User: The target is a DUF7007 domain-containing protein from Rhizobium.

Target sequence: MAVIYADGIVFHMTSGHGGLHLSADRNTKVHPLLRKDTPWYEEDCEWTIVAVTFPDLFTAYERSMAEKTVRNIWPYAWEMIHGCVLAEGESWAKDRRAFD

Starting binder: SRRKRLEYLYYAFEGFLESVQSIYQAVQKLLEKKLEAAAGNPEEAQKYKRQIIRLRMLFKTLIRDKIFEFELAVRKL

Computed backbone of the complex, before any changes:
Amino acid sequence: MAVIYADGIVFHMTSGHGGLHLSADRNTKVHPLLRKDTPWYEEDCEWTIVAVTFPDLFTAYERSMAEKTVRNIWPYAWEMIHGCVLAEGESWAKDRRAFD
Amino acid sequence: SRRKRLEYLYYAFEGFLESVQSIYQAVQKLLEKKLEAAAGNPEEAQKYKRQIIRLRMLFKTLIRDKIFEFELAVRKL
């Protein structure tokens, strides 16, 4: 199954696996600290990178979830992009490193 | 005790996963039936395909977020 989200953004799905495929032009719009070195953004969390890059293609709820997910998984990228420091409880990956 | 608290966390986590998976599977099955019924209407079929995909992404992200919460809770014990 394939569903066109927009020009250059297509979701592809098999029975057990799926993801968003970005054209080269679309992929260059993704911030370098979040950009994959393939055109594929997995459905289980990496779609949130696409959602924060092209928010007009997603609902307000999806955008809110995507921002939370990017902070949770890629806190360094988030901090560098937004010029901030994430506090305790704001990022799973950052909080987990503090336990290490 | 620490072990008793860990057992409660596992029990609650498993209960949440079972409930959310059951709801997700029921809604996805319903949407798949609606998609099949829309076979002669490309615009309507595209609508249900988008809903199936969006629900799937949201469900998987919700589960991952819950796993994150559980893992941190265990580490804090």

Model: All structures and binding outcomes here are computed predictions, not measurements.

User: In the first trial, which direction does binding move with R64->W + E71->T in the binder?

Model: Nowhere; predicted binding stays about flat, so the starting design remains the baseline. R64 forms a salt bridge with target D44 and touches C45. Tryptophan lies against both without the charge pairing, while binder K60 picks up a bridge to D44, which may compensate. Position 71 only grazes the target either way.

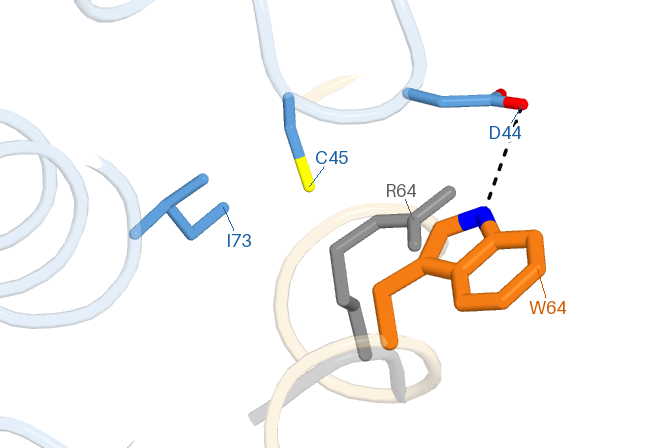
R64->W beside target D44, C45 and I73, with the old side chain gray, the new one orange and target residues blue. Only one of the repeated predictions is pictured each time, with dashes for its possible hydrogen bonds; the description keeps to bonds found in a majority of the models.

User: Evaluate I53->N: better binder, worse binder, or equivalent?

Model: Roughly equivalent in the model, and it is not kept. I53 rests on target V3 and F11. Asparagine gives up V3, keeps F11 and hydrogen-bonds to Y5, so a polar contact seems able to replace a greasy one here.

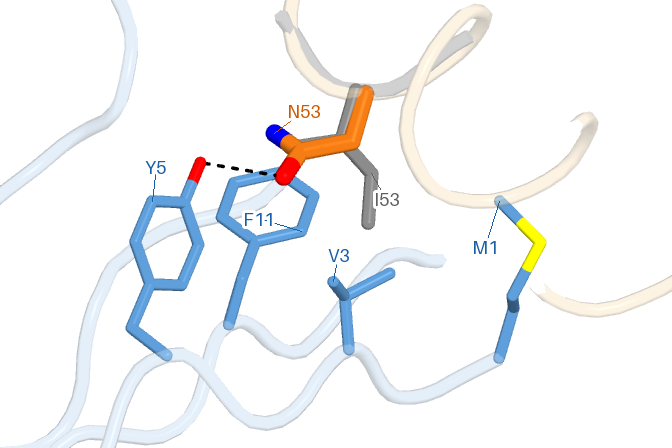
I53->N with target V3, Y5 and F11.

User: Does the K60->N + T61->M variant bind the target less well than the baseline?

Model: Yes, it is predicted to bind less well. K60 pairs with target E43, which the shorter, neutral asparagine hardly reaches. T61 hydrogen-bonds to target W47 and the D44 backbone; methionine lies against W47, M65 and T69 but has no hydroxyl to make those bonds. Either loss could be responsible.

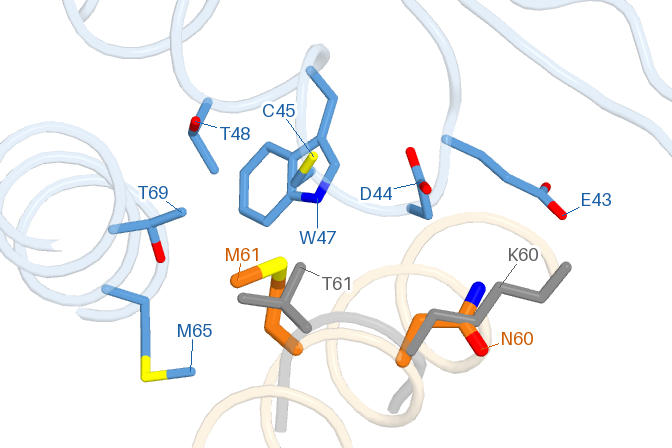
K60->N + T61->M with target E43, D44, W47, M65 and T69.

User: Will the target be bound less tightly after R50->A + I53->F?

Model: No, about equally tightly by prediction, so the baseline stands. Position 50 only brushes the target before and after. Phenylalanine at 53 retains target V3 and F11 and extends to H12 and M13, but the broader contact brings no evident gain.

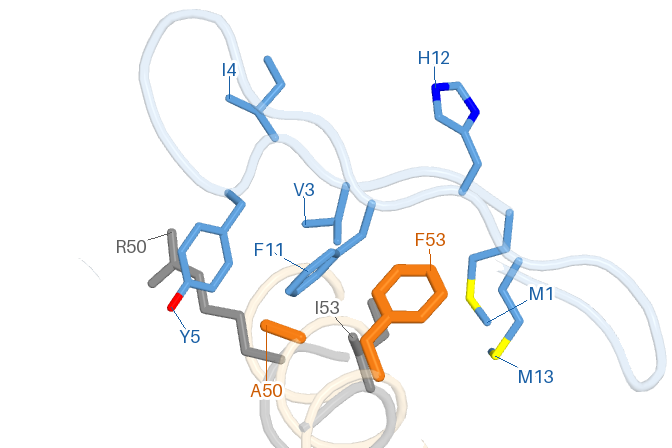
R50->A + I53->F with target V3, F11, H12 and M13.

User: Which way does binding move with K49->L + K76->R?

Model: Upward in the prediction, making this the new baseline. Leucine touches target M1 and V3 as lysine did, and may suit those nonpolar neighbours better. At the helix's far end, R76 keeps the contact with target F99 and adds a salt bridge to D95. Both could contribute.

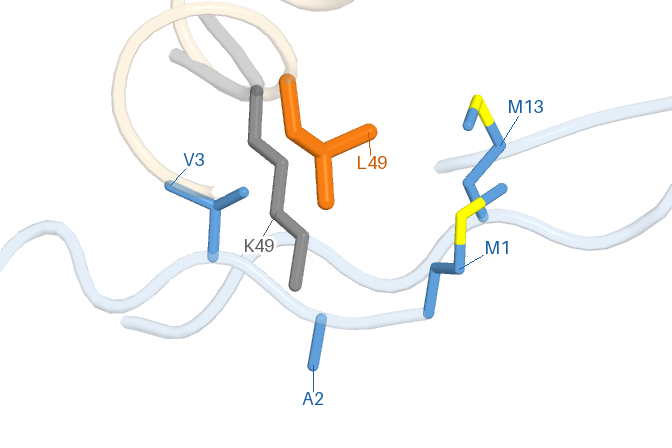
K49->L with target M1 and V3.

User: How does R64->K + F68->M rate: better, worse, or equivalent?

Model: A better binder, as modelled, and both mutations carry forward. In the current baseline R64 touches only target C45, whereas K64 also bridges to D44, which binder K60 stops doing. F68 sits against target N72, I73 and W92. Methionine keeps I73 and W92, and its backbone hydrogen-bonds to W92, perhaps because the flexible side chain lets the helix settle.

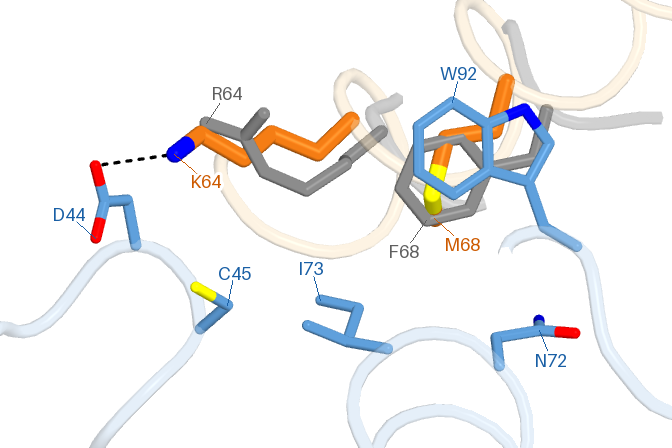
R64->K + F68->M with target D44, C45, N72, I73 and W92.

User: Does the L58->D + E71->Y variant bind less well than the baseline?

Model: Yes, the prediction is weaker binding. L58 nestles against target W47, Y61 and M65. Aspartate hydrogen-bonds to Y61 but loses W47 and puts a charge beside a largely nonpolar patch. Tyrosine at 71 trades a salt bridge with target R96 for simple contact, and binder K64 loses its bridge to D44. The cost cannot be assigned to one mutation.

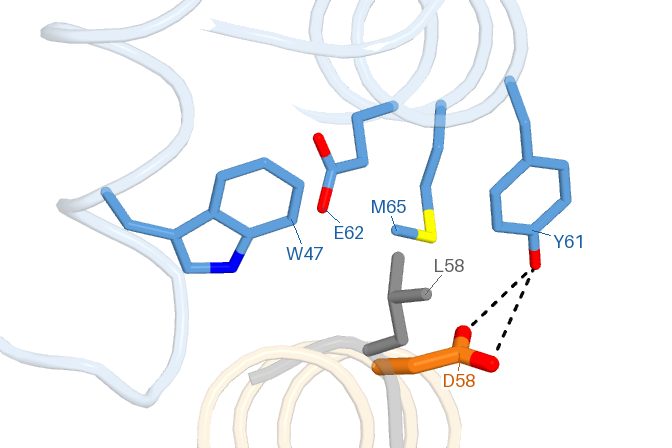
L58->D with target W47, Y61, E62 and M65.

User: Will binding be less tight after K64->M + M68->I?

Model: Yes, far less tight in the model. M64 touches target C45 and I73 but cannot pair with D44 as lysine does. I68 still meets target W92, yet loses I73 and the backbone hydrogen bond. The missing charge and the stiffer, branched side chain may both hurt.

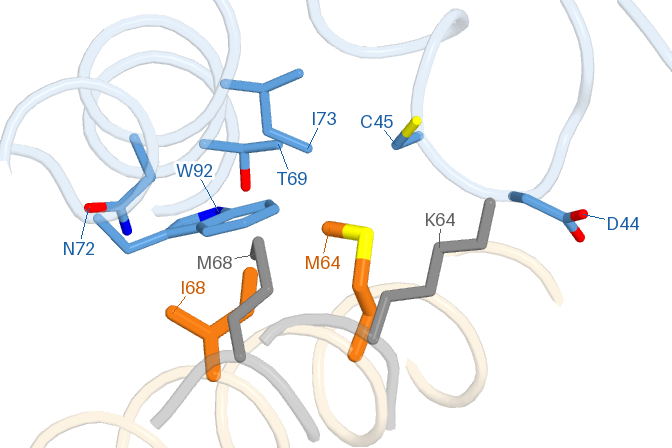
K64->M + M68->I with target D44, C45, I73 and W92.

User: Which direction does binding take with L58->Q?

Model: Predicted binding stays essentially level, and leucine is retained. Glutamine leaves target W47 and M65, stays against Y61 and hydrogen-bonds to E62. That bond may offset the lost packing, so position 58 need not be strictly hydrophobic.

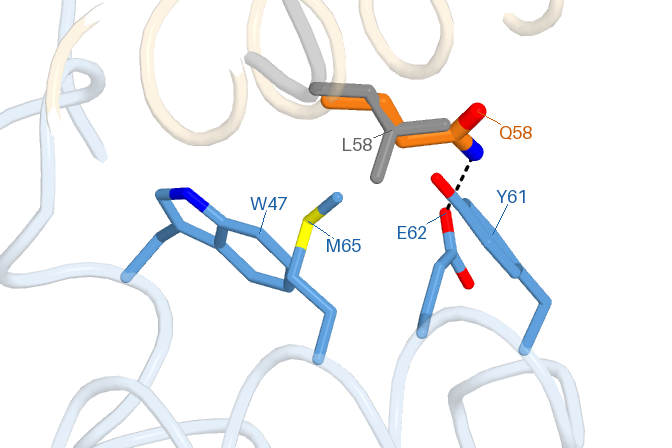
L58->Q with target W47, Y61, E62 and M65.

User: Evaluate L49->Y + R54->L: better, worse, or equivalent?

Model: A worse binder, by prediction. R54 leans on target Y5, hydrogen-bonds to the backbone of target L57 and forms a salt bridge with E62. Leucine merely touches E62. Tyrosine at 49 keeps target M1 but loses V3. Losing arginine's polar network is a plausible cause, though it is not isolated here.

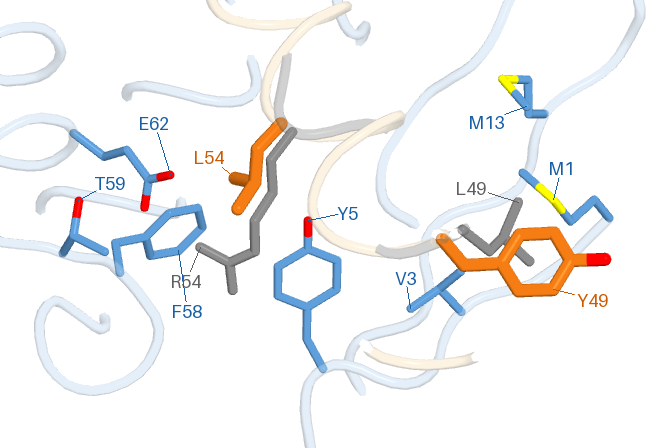
L49->Y + R54->L with target M1, V3, Y5 and E62.

User: Does the K60->W variant bind less well than the baseline?

Model: Yes, it is expected to bind less well. Lysine lies along target E43 and D44 and pairs with E43; tryptophan touches only D44. With just this mutation made, the result suggests that the acidic loop prefers a positive charge to aromatic bulk at 60.

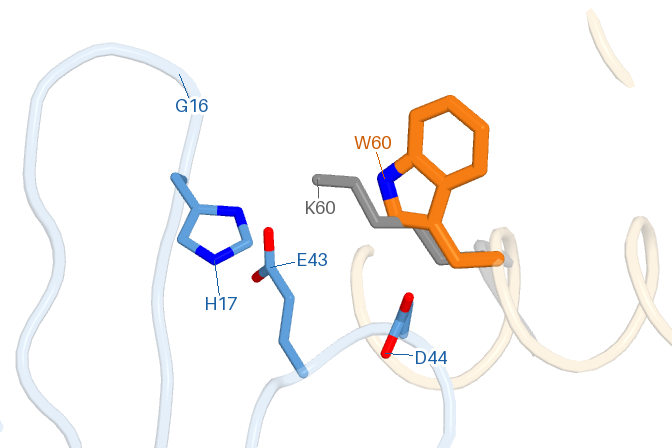
K60->W with target G16, H17, E43 and D44.

User: Will the target be held less tightly after Q46->G + L58->F?

Model: Yes, less tightly in the prediction. Q46 only skims target A2 and V3, and glycine makes no lasting contact. F58 keeps target M65 but loses W47 and Y61. The ring may fit poorly, or glycine may loosen the helix.

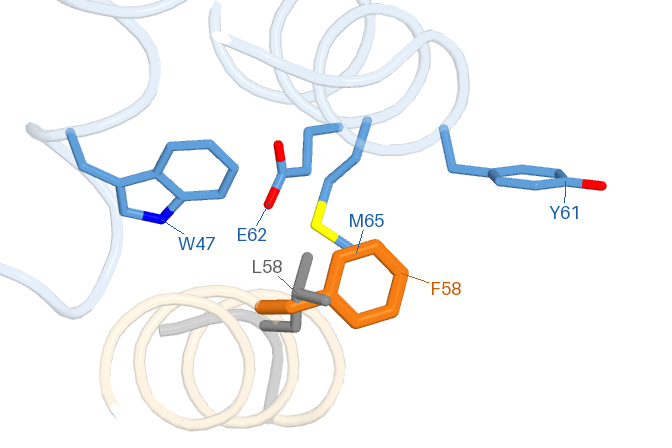
L58->F with target W47, Y61, E62 and M65.

User: Where does binding move with R54->K + R56->E?

Model: Sharply downward in the model, and the binder adopts a different pose. The original arginines pair with target E62 and E43 respectively, and neither replacement holds a steady contact. Glutamate at 56 would face the like-charged E43, and lysine may not reproduce R54's hydrogen bonding, but the changed pose obscures their separate roles.

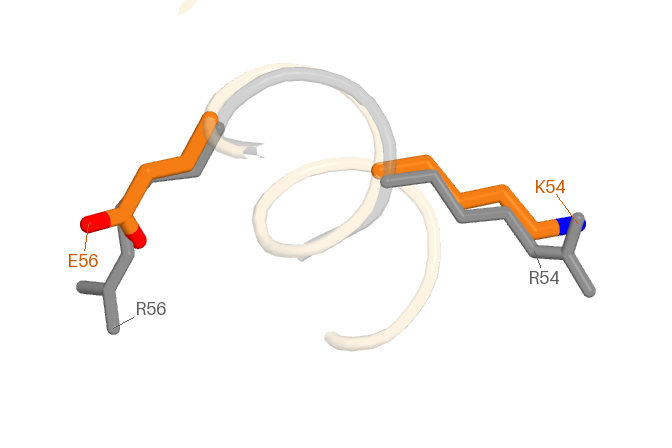
R54->K + R56->E with the old binder superimposed on the variant's pose, where no target residue is near enough to draw.

User: Is M68->F better, worse, or equivalent?

Model: Worse, as computed. The restored phenylalanine touches only target W92, losing methionine's I73 contact and the backbone hydrogen bond. This single reversal shows that the model prefers methionine here, and suggests it contributed to the earlier gain alongside K64.

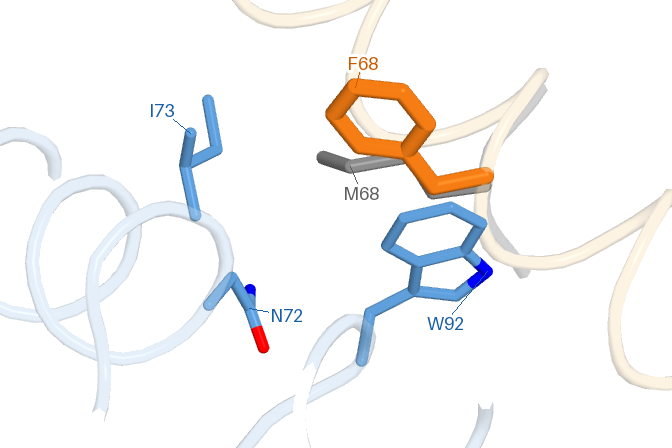
M68->F with target N72, I73 and W92.

User: Does the E71->D variant bind less well than the baseline?

Model: No, it is predicted to bind better and becomes the baseline. The shorter acid exchanges a salt bridge with target R96 for a hydrogen bond to W92. Binder M68 loses its own bond to W92 but gains contact with N72. Aspartate may fit W92 more neatly, though the contacts alone do not fully explain the gain.

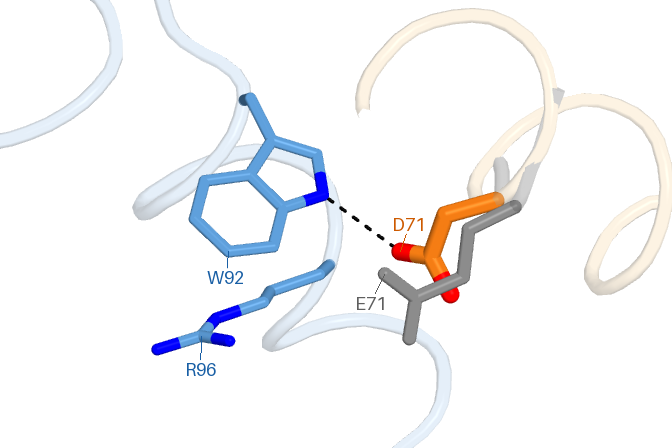
E71->D with target W92 and R96.

User: Will the target be bound less tightly after R56->N + M68->L?

Model: Yes, modelled binding weakens. R56 lies against target M13 and forms a salt bridge with E43, while asparagine scarcely reaches either. Leucine at 68 keeps target W92 but loses N72 and I73, and binder K64 packs less against the acidic loop. Either mutation could account for the drop.

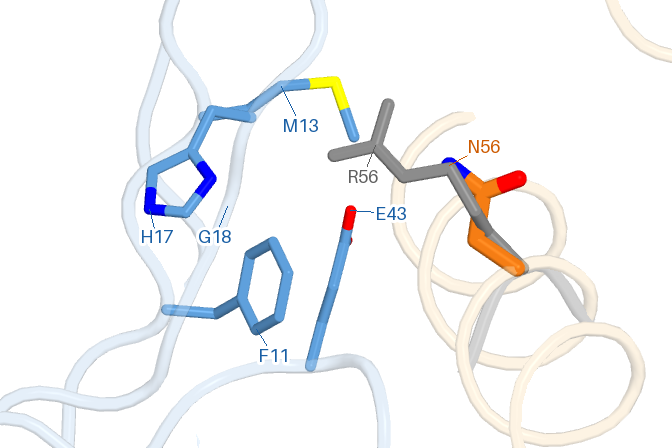
R56->N with target F11, M13 and E43.

User: Which direction does binding move with R50->H?

Model: Nowhere much; the prediction is about flat, so arginine stays. Histidine keeps the contact with target V3 and adds Y5, while binder R56 packs less against E43. Position 50 appears tolerant.

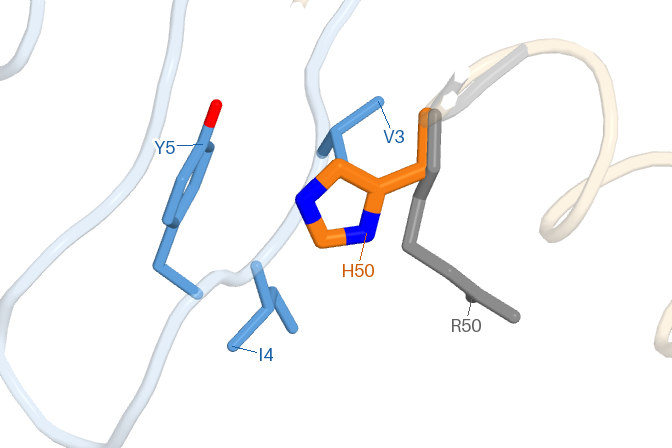
R50->H with target V3, I4 and Y5.

User: Which design is best overall, and what does this target want from a binder?

Model: The best carries K49->L + R64->K + F68->M + E71->D + K76->R. It is predicted to bind far better than the start, with a confidently modelled interface.

Final binder: SRRKRLEYLYYAFEGFLESVQSIYQAVQKLLEKKLEAAAGNPEEAQKYLRQIIRLRMLFKTLIKDKIMEFDLAVRRL

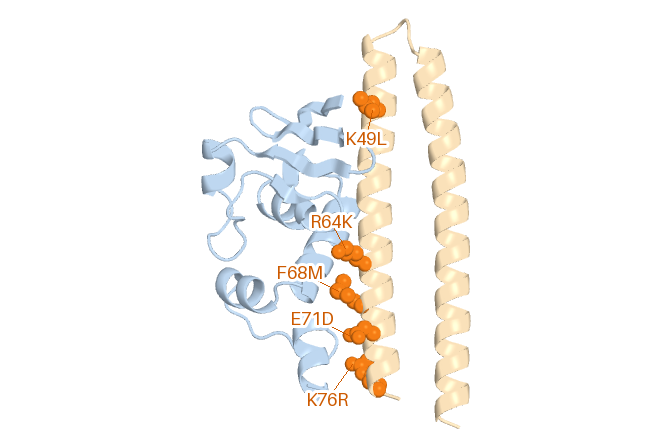
The whole final complex, with the target pale blue, the binder pale orange and side chains that differ from the start as orange spheres.

The binder's second helix carries the interface. The predictions favor long, positive side chains facing the target's acids: R54 at E62, R56 and K60 at E43, K64 at D44, and R76 at D95. Of these, only K60 is tested by a lone substitution.

Between them, the favored design places binder L49 and I53 on the target's strands around V3, and M57 and L58 against target W47, where binder T61 supplies a hydrogen bond. Near target W92, the predictions prefer flexible methionine at 68, which also reaches I73, and short, acidic aspartate at 71. Binder positions 50 and 53 accept varied side chains, and 58 accepts glutamine.

The predictions argue against tryptophan at 60 and phenylalanine at 68. On the less certain evidence of paired mutations, they also disfavor replacing R54, R56 or T61, branched side chains at 68, and aspartate or phenylalanine at 58.